The target is a luciferase domain-containing protein from Streptomycetaceae.

Target sequence: MNAARRAMEQLQTWPDLTGAPASCGTGLALQVDQCEIVHFHDDRSADLHLTVLAIRHLAAELERSTAIRVLSSSPWVTVRLDCATDADVLLSLTSVALQAHSARSGTGSSPQPPCNLHRVTIRKGQGG

Starting minibinder: MDILEFFKGFFDSKYLKIFLENLDKIKERLKKDNPKYAEDILELWKAILELLLELIKEEKERN

The two are predicted to dock like this:
Amino acid sequence: MNAARRAMEQLQTWPDLTGAPASCGTGLALQVDQCEIVHFHDDRSADLHLTVLAIRHLAAELERSTAIRVLSSSPWVTVRLDCATDADVLLSLTSVALQAHSARSGTGSSPQPPCNLHRVTIRKGQGG
Amino acid sequence: MDILEFFKGFFDSKYLKIFLENLDKIKERLKKDNPKYAEDILELWKAILELLLELIKEEKERN
């Protein structure tokens, strides 16, 4: 089974997460109370709304992972989903994202910051 | 008030419970399938747990 499909199916079993078309126009979003937490744009990666504070707290560990990309000033991280372990990492980070967002939920919230879909401008020189 | 109610609030965090259940499922897979990732991923999970506990504690203190 594809790792992104596996992650998406597992996350849809979690409380509070519901699926909707992603607000960026590409793919599926999983959201809590209209706050988008995860975007699946294709079957090889996901964008996770981890929050700036959580990224800052986890910065060293995120940088050591080859599957995770952190962009400057973005509250989203991009997780490459090549294997079951990558999917497990995404699930673990989603728990943090959900806990961080739960402290802010329950109001008619502001527009969400854009995901990383249109902010990935560098292609690795790996035949991509 | 009741000490049990205090700890119940801490353990009623659904996202901490989900994290712990997910971690339990995958630790054996990690050691077997991805030993070169194991150290980095275990450090990430430790940091995730610590952050979850801090966020839960802050939420409880605001109540």

All structures here are computed, and every effect on binding is a prediction drawn from them, not a measurement.

## Design 1

What do the binder edits F19W and L52I do to complex formation with the target?

Result: Complex formation is predicted to be strongly disfavoured. In the starting binder, F19 on helix 2 rests against target S92, and L52 on helix 3 against target S95, V96 and Q99. A larger ring and a side chain branched near the backbone might crowd these sites, but the variant cannot be placed reliably enough to tell. The starting design remains the running best.

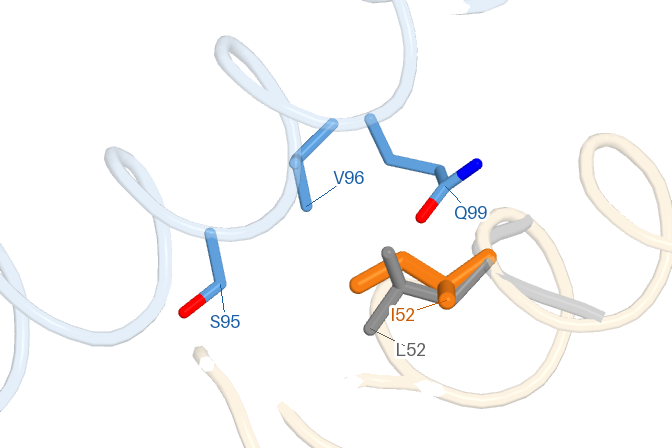
L52I beside target S95, V96 and Q99, with the old side chain gray, the new one orange and the target's residues blue. Throughout, dashed lines are the polar contacts of just the one model drawn; a bond that most other predictions lack is treated as absent in the text.

## Design 2

Is the effect of F19Y, I48F and R62Q on affinity positive, negative or null?

Result: Predicted to be strongly negative. No dependable binding arrangement emerges. Binder I48, on helix 3, normally nestles among target L58, S92, L93 and V96, where a rigid ring may fit poorly. However, F19Y also adds a hydroxyl at the interface, and R62Q alters a marginal contact with target A103, so the cause is unresolved. The edits are dropped.

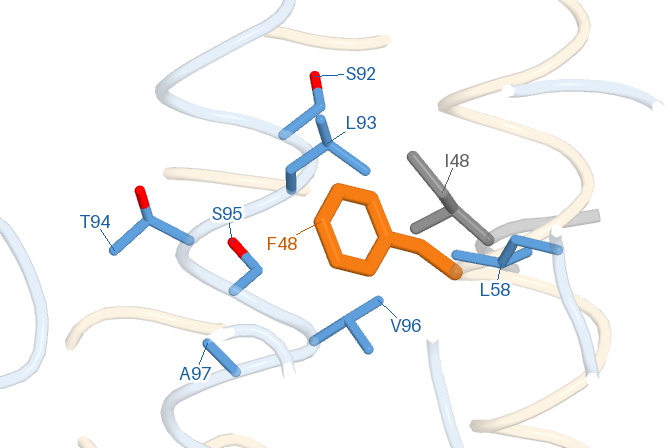
I48F laid onto the earlier pose, near target L58, S92, L93 and V96.

## Design 3

Would L44G, I48L and E54Y tighten or loosen the grip on the target?

Result: Loosen it greatly, the prediction says. The binder again finds no credible position. Glycine removes the side chain that lay against target E61 and tends to destabilise helices, making it a plausible culprit. The reshaping of binder position 48 and the ring at 54, which only grazed target H57, cannot be judged separately. Nothing is kept.

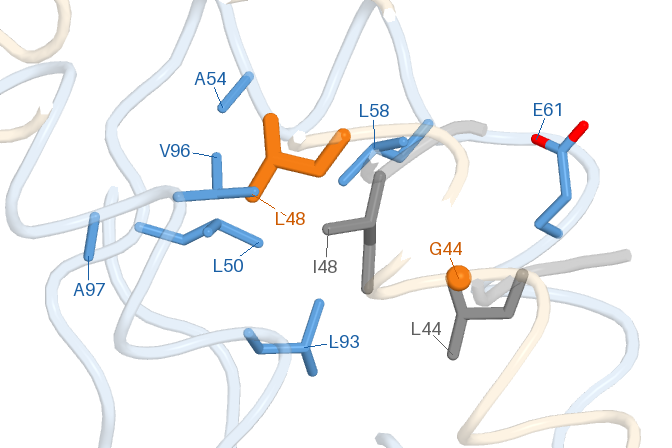
I48L and L44G laid onto the earlier pose, near target L58, E61, L93 and V96.

## Design 4

After S13N, I26L and E43R, does the binder bind the target more or less avidly?

Result: More avidly, by prediction. Binder N13, in a loop, preserves the hydrogen bond to target Q99, and L26, on helix 2, still leans on target D88. R43 brings a positive charge near target R64, normally unfavourable, while binder N34 loses its hydrogen bond to target T85. These contacts do not explain the gain. All three edits enter the new running best.

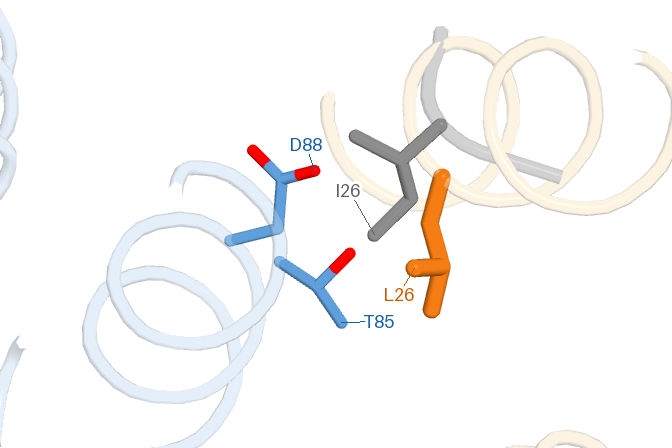
I26L beside target T85 and D88.

## Design 5

How do L4E and I18L affect complex formation?

Result: They are predicted to leave it essentially unaffected. Binder position 4, on helix 1, has no lasting contact with the target either way. On helix 2, L18 keeps isoleucine's contact with target W14 and also reaches P15, while binder Y15 and L52 pick up target S95. Extra contacts evidently need not bring an advantage. The running best stands.

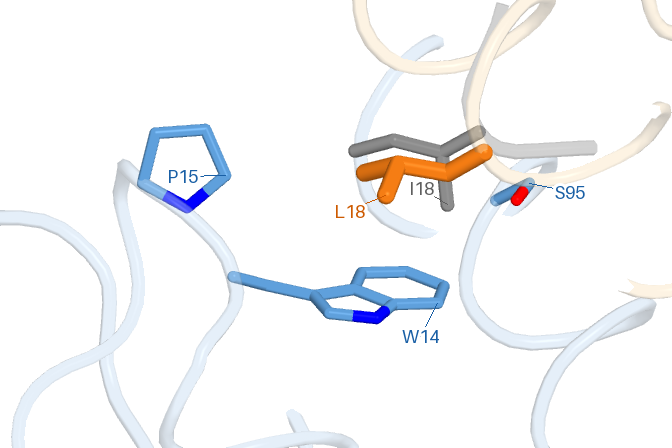
I18L beside target W14, P15 and S95.

## Design 6

Do R43K and L52N have a positive, negative or null effect on affinity?

Result: Negative, as modelled. Binder K43 leaves a positive charge near target R64, much as before. N52 still meets target V96 but no longer Q99. Putting a polar amide beside a greasy valine seems the likelier cost, though it is not tested alone. Neither edit is kept.

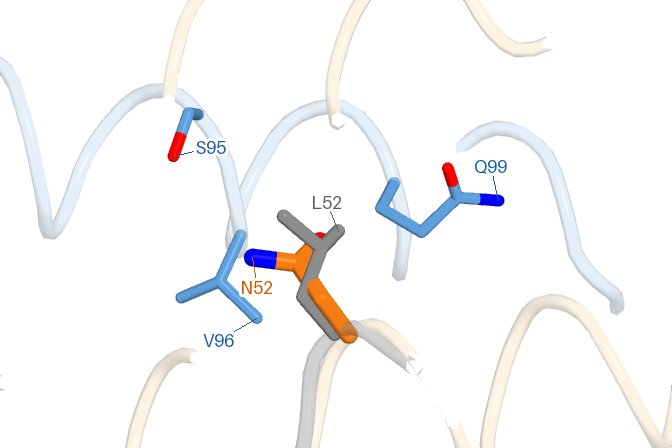
L52N beside target S95, V96 and Q99.

## Design 7

Would L44N and I48H tighten or loosen the binder's hold?

Result: The predicted hold is far looser. The complex is too uncertain for new contacts to be read. Both edits make helix 3 more polar, where binder L44 lay along target E61 and I48 met target L58, L93 and V96. Burying polar groups without hydrogen-bond partners is costly, which may explain the loss. The running best is unchanged.

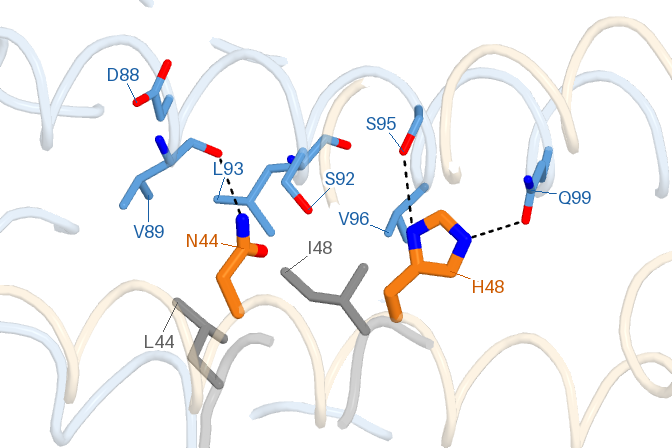
I48H and L44N, with target V89, S92, L93 and V96 among the residues drawn.

## Design 8

With I18L and I48M, does the binder bind more or less avidly?

Result: More avidly, the prediction suggests. Binder L18 touches target W14 as isoleucine did, M48 retains target L58, S92, L93 and V96, and binder F19 gains target S95. Since I18L made no evident difference in design 5, M48 is the likelier contributor. Its flexible, unbranched chain may mould better to this largely hydrophobic patch. Both edits join the running best.

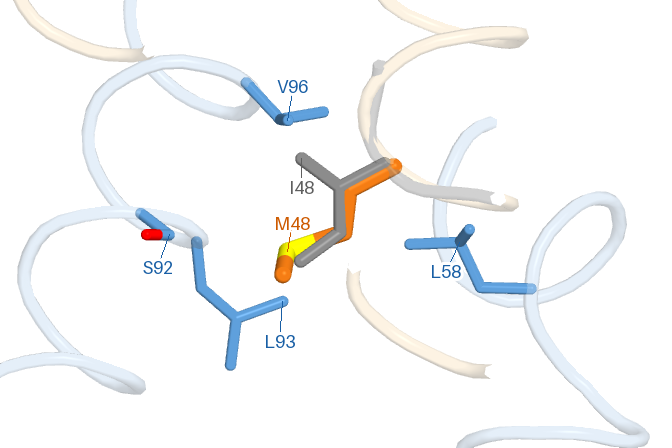
I48M among target L58, S92, L93 and V96.

## Design 9

What outcome do K14Y, N22H and E54N have for complex formation?

Result: Complex formation is predicted to be disfavoured. Binder Y14 lies against target P15 but gives up lysine's salt bridge to target D16. Binder N22, on helix 2, hydrogen-bonded to target S92 and the backbone of D88, whereas H22 retains only the contact with target L91. N54 loses a faint touch on target H57. The missing polar bonds probably outweigh the ring's new contact, and the edits are discarded.

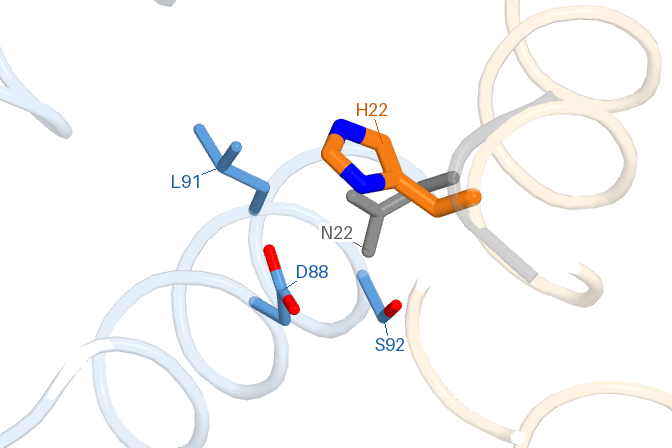
N22H beside target D88, L91 and S92.

## Design 10

Is the effect of L44I, L51M and L55I on affinity positive, negative or null?

Result: Strongly negative, in the prediction. Along helix 3, binder I44 keeps target E61 but loses L62. M51 still meets target A54, H57, L58 and V96, and I55 still meets target Q99 and A100. Binder E59 even gains a hydrogen bond to the backbone of target A103. The contacts hardly explain so large a drop, though isoleucine's branching may suit this helix less than leucine's. None is carried forward.

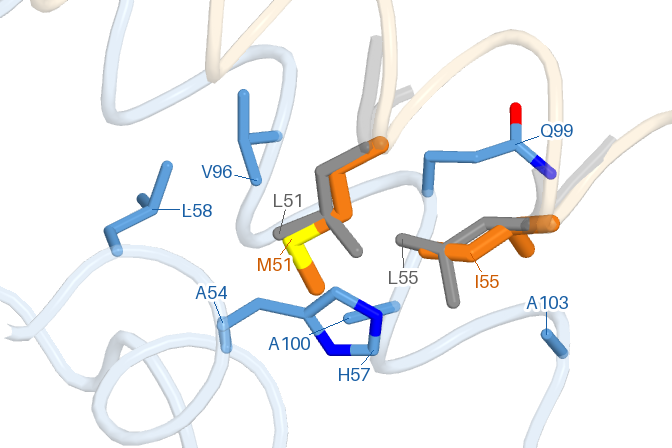
L51M and L55I near target A54, H57, L58, V96, Q99 and A100.

## Design 11

Would L26F and I56S tighten or loosen the grip?

Result: They are expected to loosen it. Binder F26 stays against target D88, but nearby binder N22 no longer nestles against that residue. On helix 3, the small S56 only brushes target Q99, where isoleucine made firm contact. Added bulk at one site or lost bulk at the other could be responsible. The running best stays.

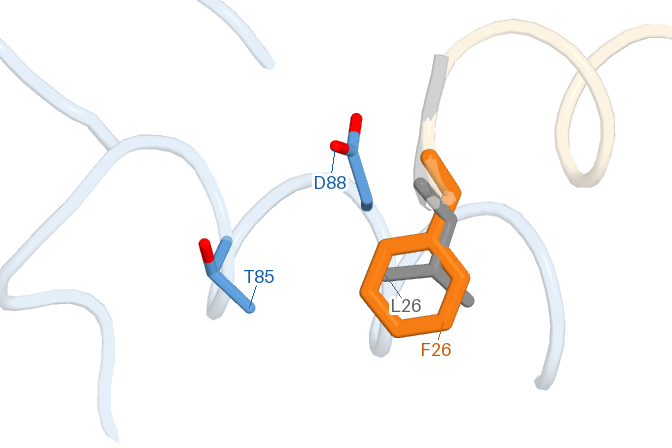
L26F beside target T85 and D88.

## Design 12

After Y15K and N22Y, is binding more or less avid?

Result: Far less avid, by prediction. Binder Y15 hydrogen-bonded to target D16 and lay against L98 and Q99, while binder N22 bonded to target D88 and S92. Neither replacement holds a lasting contact. The binder shifts, bringing helix 1 against the target and losing its links from N13, K14 and L18. One or both original residues probably help hold helix 2 in place. The edits are dropped.

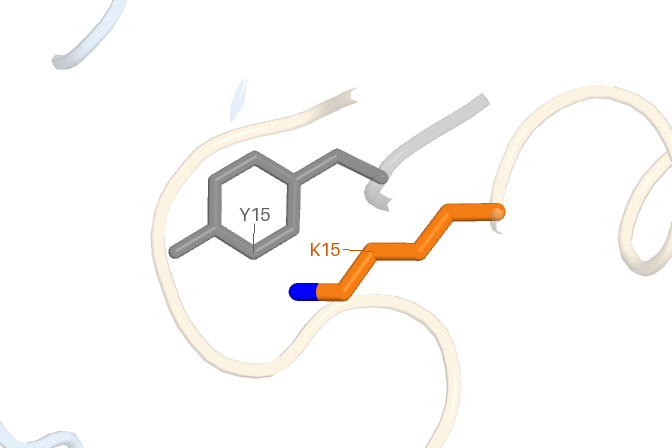
Y15K with the old binder laid onto the new pose, and no target residue close enough to draw.

## Design 13

What do L26A, R62N and N63D do to complex formation?

Result: No appreciable change is predicted. Even alanine at binder position 26 reaches target D88, and binder W45 gains a contact there and a hydrogen bond to target S92. At the binder's tail, N62 loses only a glancing touch on target A103, and position 63 stays unengaged. A large side chain at 26 seems dispensable, but the running best is retained.

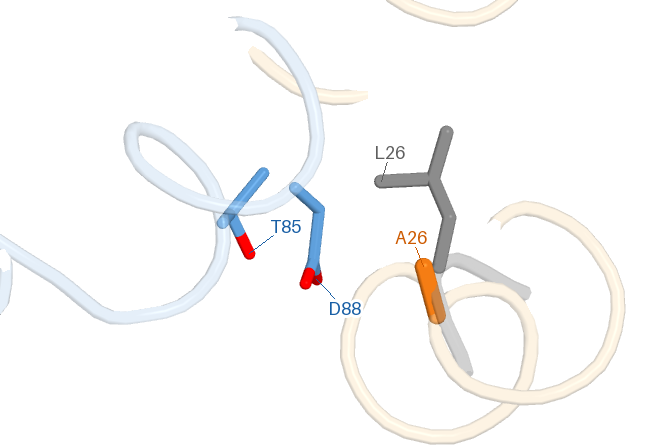
L26A beside target T85 and D88.

## Design 14

Is the effect of W45A and A47R on affinity positive, negative or null?

Result: Positive, as computed. Both sit on helix 3. Binder W45 only skimmed target S92, so alanine gives up little. Where A47 simply touched target E61, R47 adds a salt bridge to it and a hydrogen bond to the backbone of target H57. Binder L30, Y37 and L44 also gain target T85, A67 and L58, respectively, while L52 loses target V96. Arginine's bonds offer an explanation, but removing the bulky ring may also help the helices settle. The pair enters the running best.

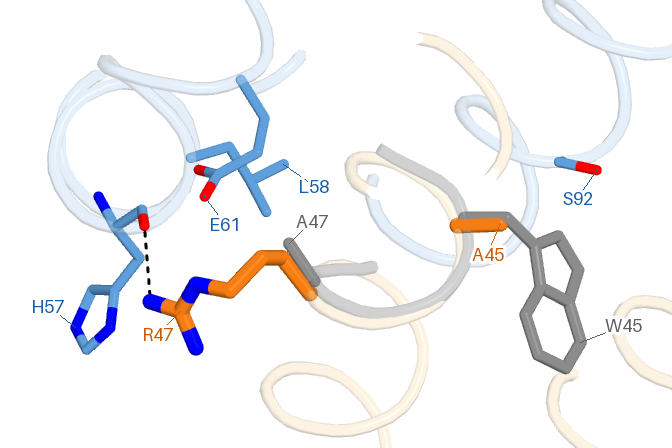
A47R and W45A near target H57, L58, E61 and S92.

## Design 15

Would L26F, L30E and L51K tighten or loosen the grip on the target?

Result: Loosen it sharply, according to the prediction. No trustworthy complex forms in the model. Binder L51 sat among target A54, H57, L58 and V96, mostly nonpolar surroundings ill suited to lysine's charge. L30E places another charge where leucine met target T85, and L26F adds bulk by target D88. Any of these may contribute, and all are discarded.

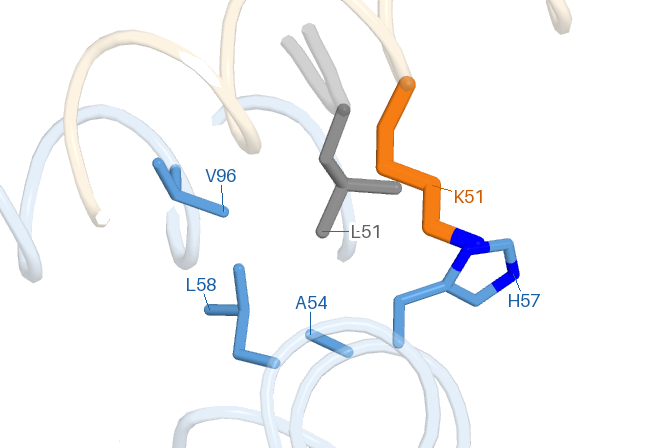
L51K laid onto the earlier pose, near target A54, H57, L58 and V96.

## Design 16

When F19W and L52I are made in the present running best, does it bind more or less avidly?

Result: Apparently neither; predicted binding looks unchanged. Binder W19 meets target S92 and S95 as phenylalanine did, and I52 keeps leucine's contact with target Q99. The same pair was predicted to be very damaging in design 1, so its effect seems to depend on the rest of the binder. Perhaps the intervening edits provide more room or steadier anchoring. The running best is unchanged.

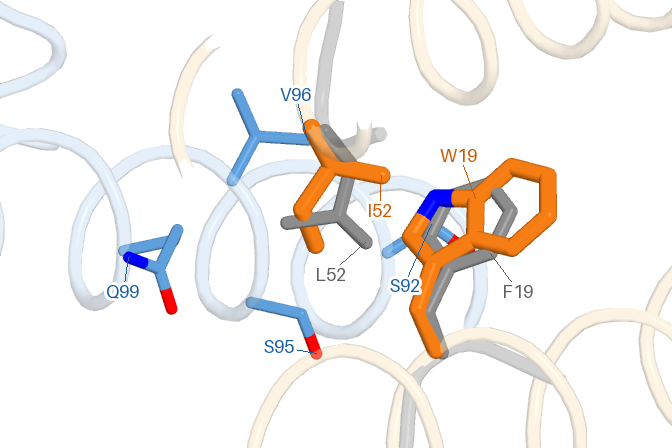
F19W and L52I near target S92, S95, V96 and Q99.

## Design 17

How do F19L, L26V and L30F affect complex formation?

Result: It is predicted to be strongly disfavoured. On helix 2, binder L19 keeps target S92 but loses S95, V26 still touches target D88, and F30 loses leucine's contact with target T85. Binder Y37 also parts from target A67. Since position 26 tolerated alanine, the changes at 19 and 30 look more suspect, though valine's poor fit to helices could matter too. None is kept.

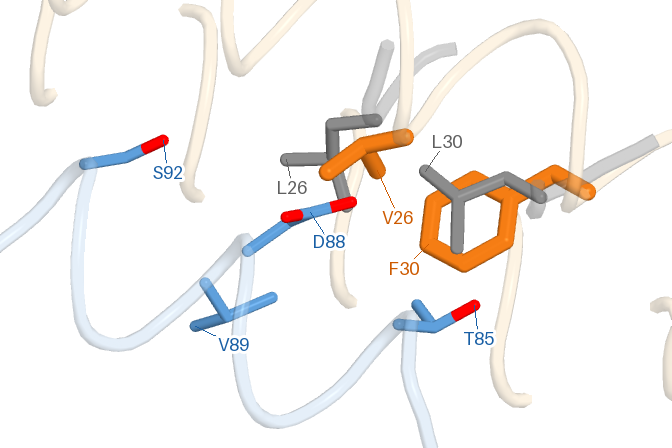
L26V and L30F near target T85, D88, V89 and S92.

## Design 18

Is the effect of L18I and K25R on affinity positive, negative or null?

Result: Predicted to be about null. Binder I18 meets target W14 and P15 just as leucine does. On the same helix, K25 only grazed target Q10 and D88, whereas R25 forms a salt bridge with D88. Binder F19 meanwhile loses target S95. The new bridge brings no evident net benefit, perhaps because binder R29 already pairs with that aspartate. The running best stands.

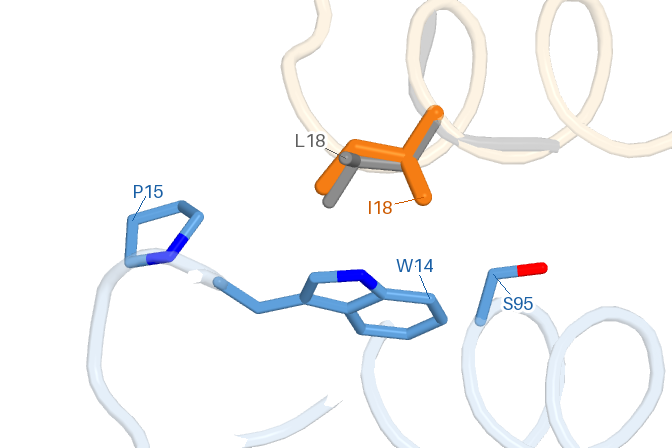
L18I beside target W14, P15 and S95.

## What the predictions favour

The overall best is design 14, which carries S13N, I18L, I26L, E43R, W45A, A47R and I48M. Its modelled interface is confident, and it is predicted to bind far better than the starting design.

Final binder: MDILEFFKGFFDNKYLKLFLENLDKLKERLKKDNPKYAEDILRLAKRMLELLLELIKEEKERN

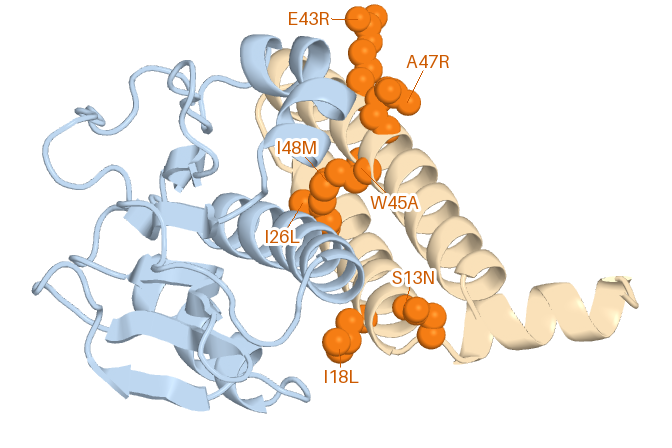
The whole final complex, with the target pale blue, the binder pale orange and side chains that differ from the start as orange spheres.

The predictions favour a hydrophobic stripe along binder helix 3, facing target L58, L62, L93, V96 and A100. The best version has flexible methionine at 48 and leucines at 44, 51 and 55, with nonpolar residues at 52 and 56 against target Q99. At its edge, arginine at binder position 47 pairs with target E61, and position 45 can be small.

Along helix 2, the favoured binder residues are K14 and Y15 to engage target D16, leucine or isoleucine at 18 against target W14, an aromatic ring at 19 against target S92 and S95, and leucine at 30 against target T85. The compact amide of binder N22 supplies hydrogen bonds to target S92 and the D88 backbone.

Most edits came in groups, so the cautions are inferences. The predictions argue against polar or charged residues in the hydrophobic stripe, glycine at binder position 44, rings at 22, 26 or 48, and giving up the bonds to target D16.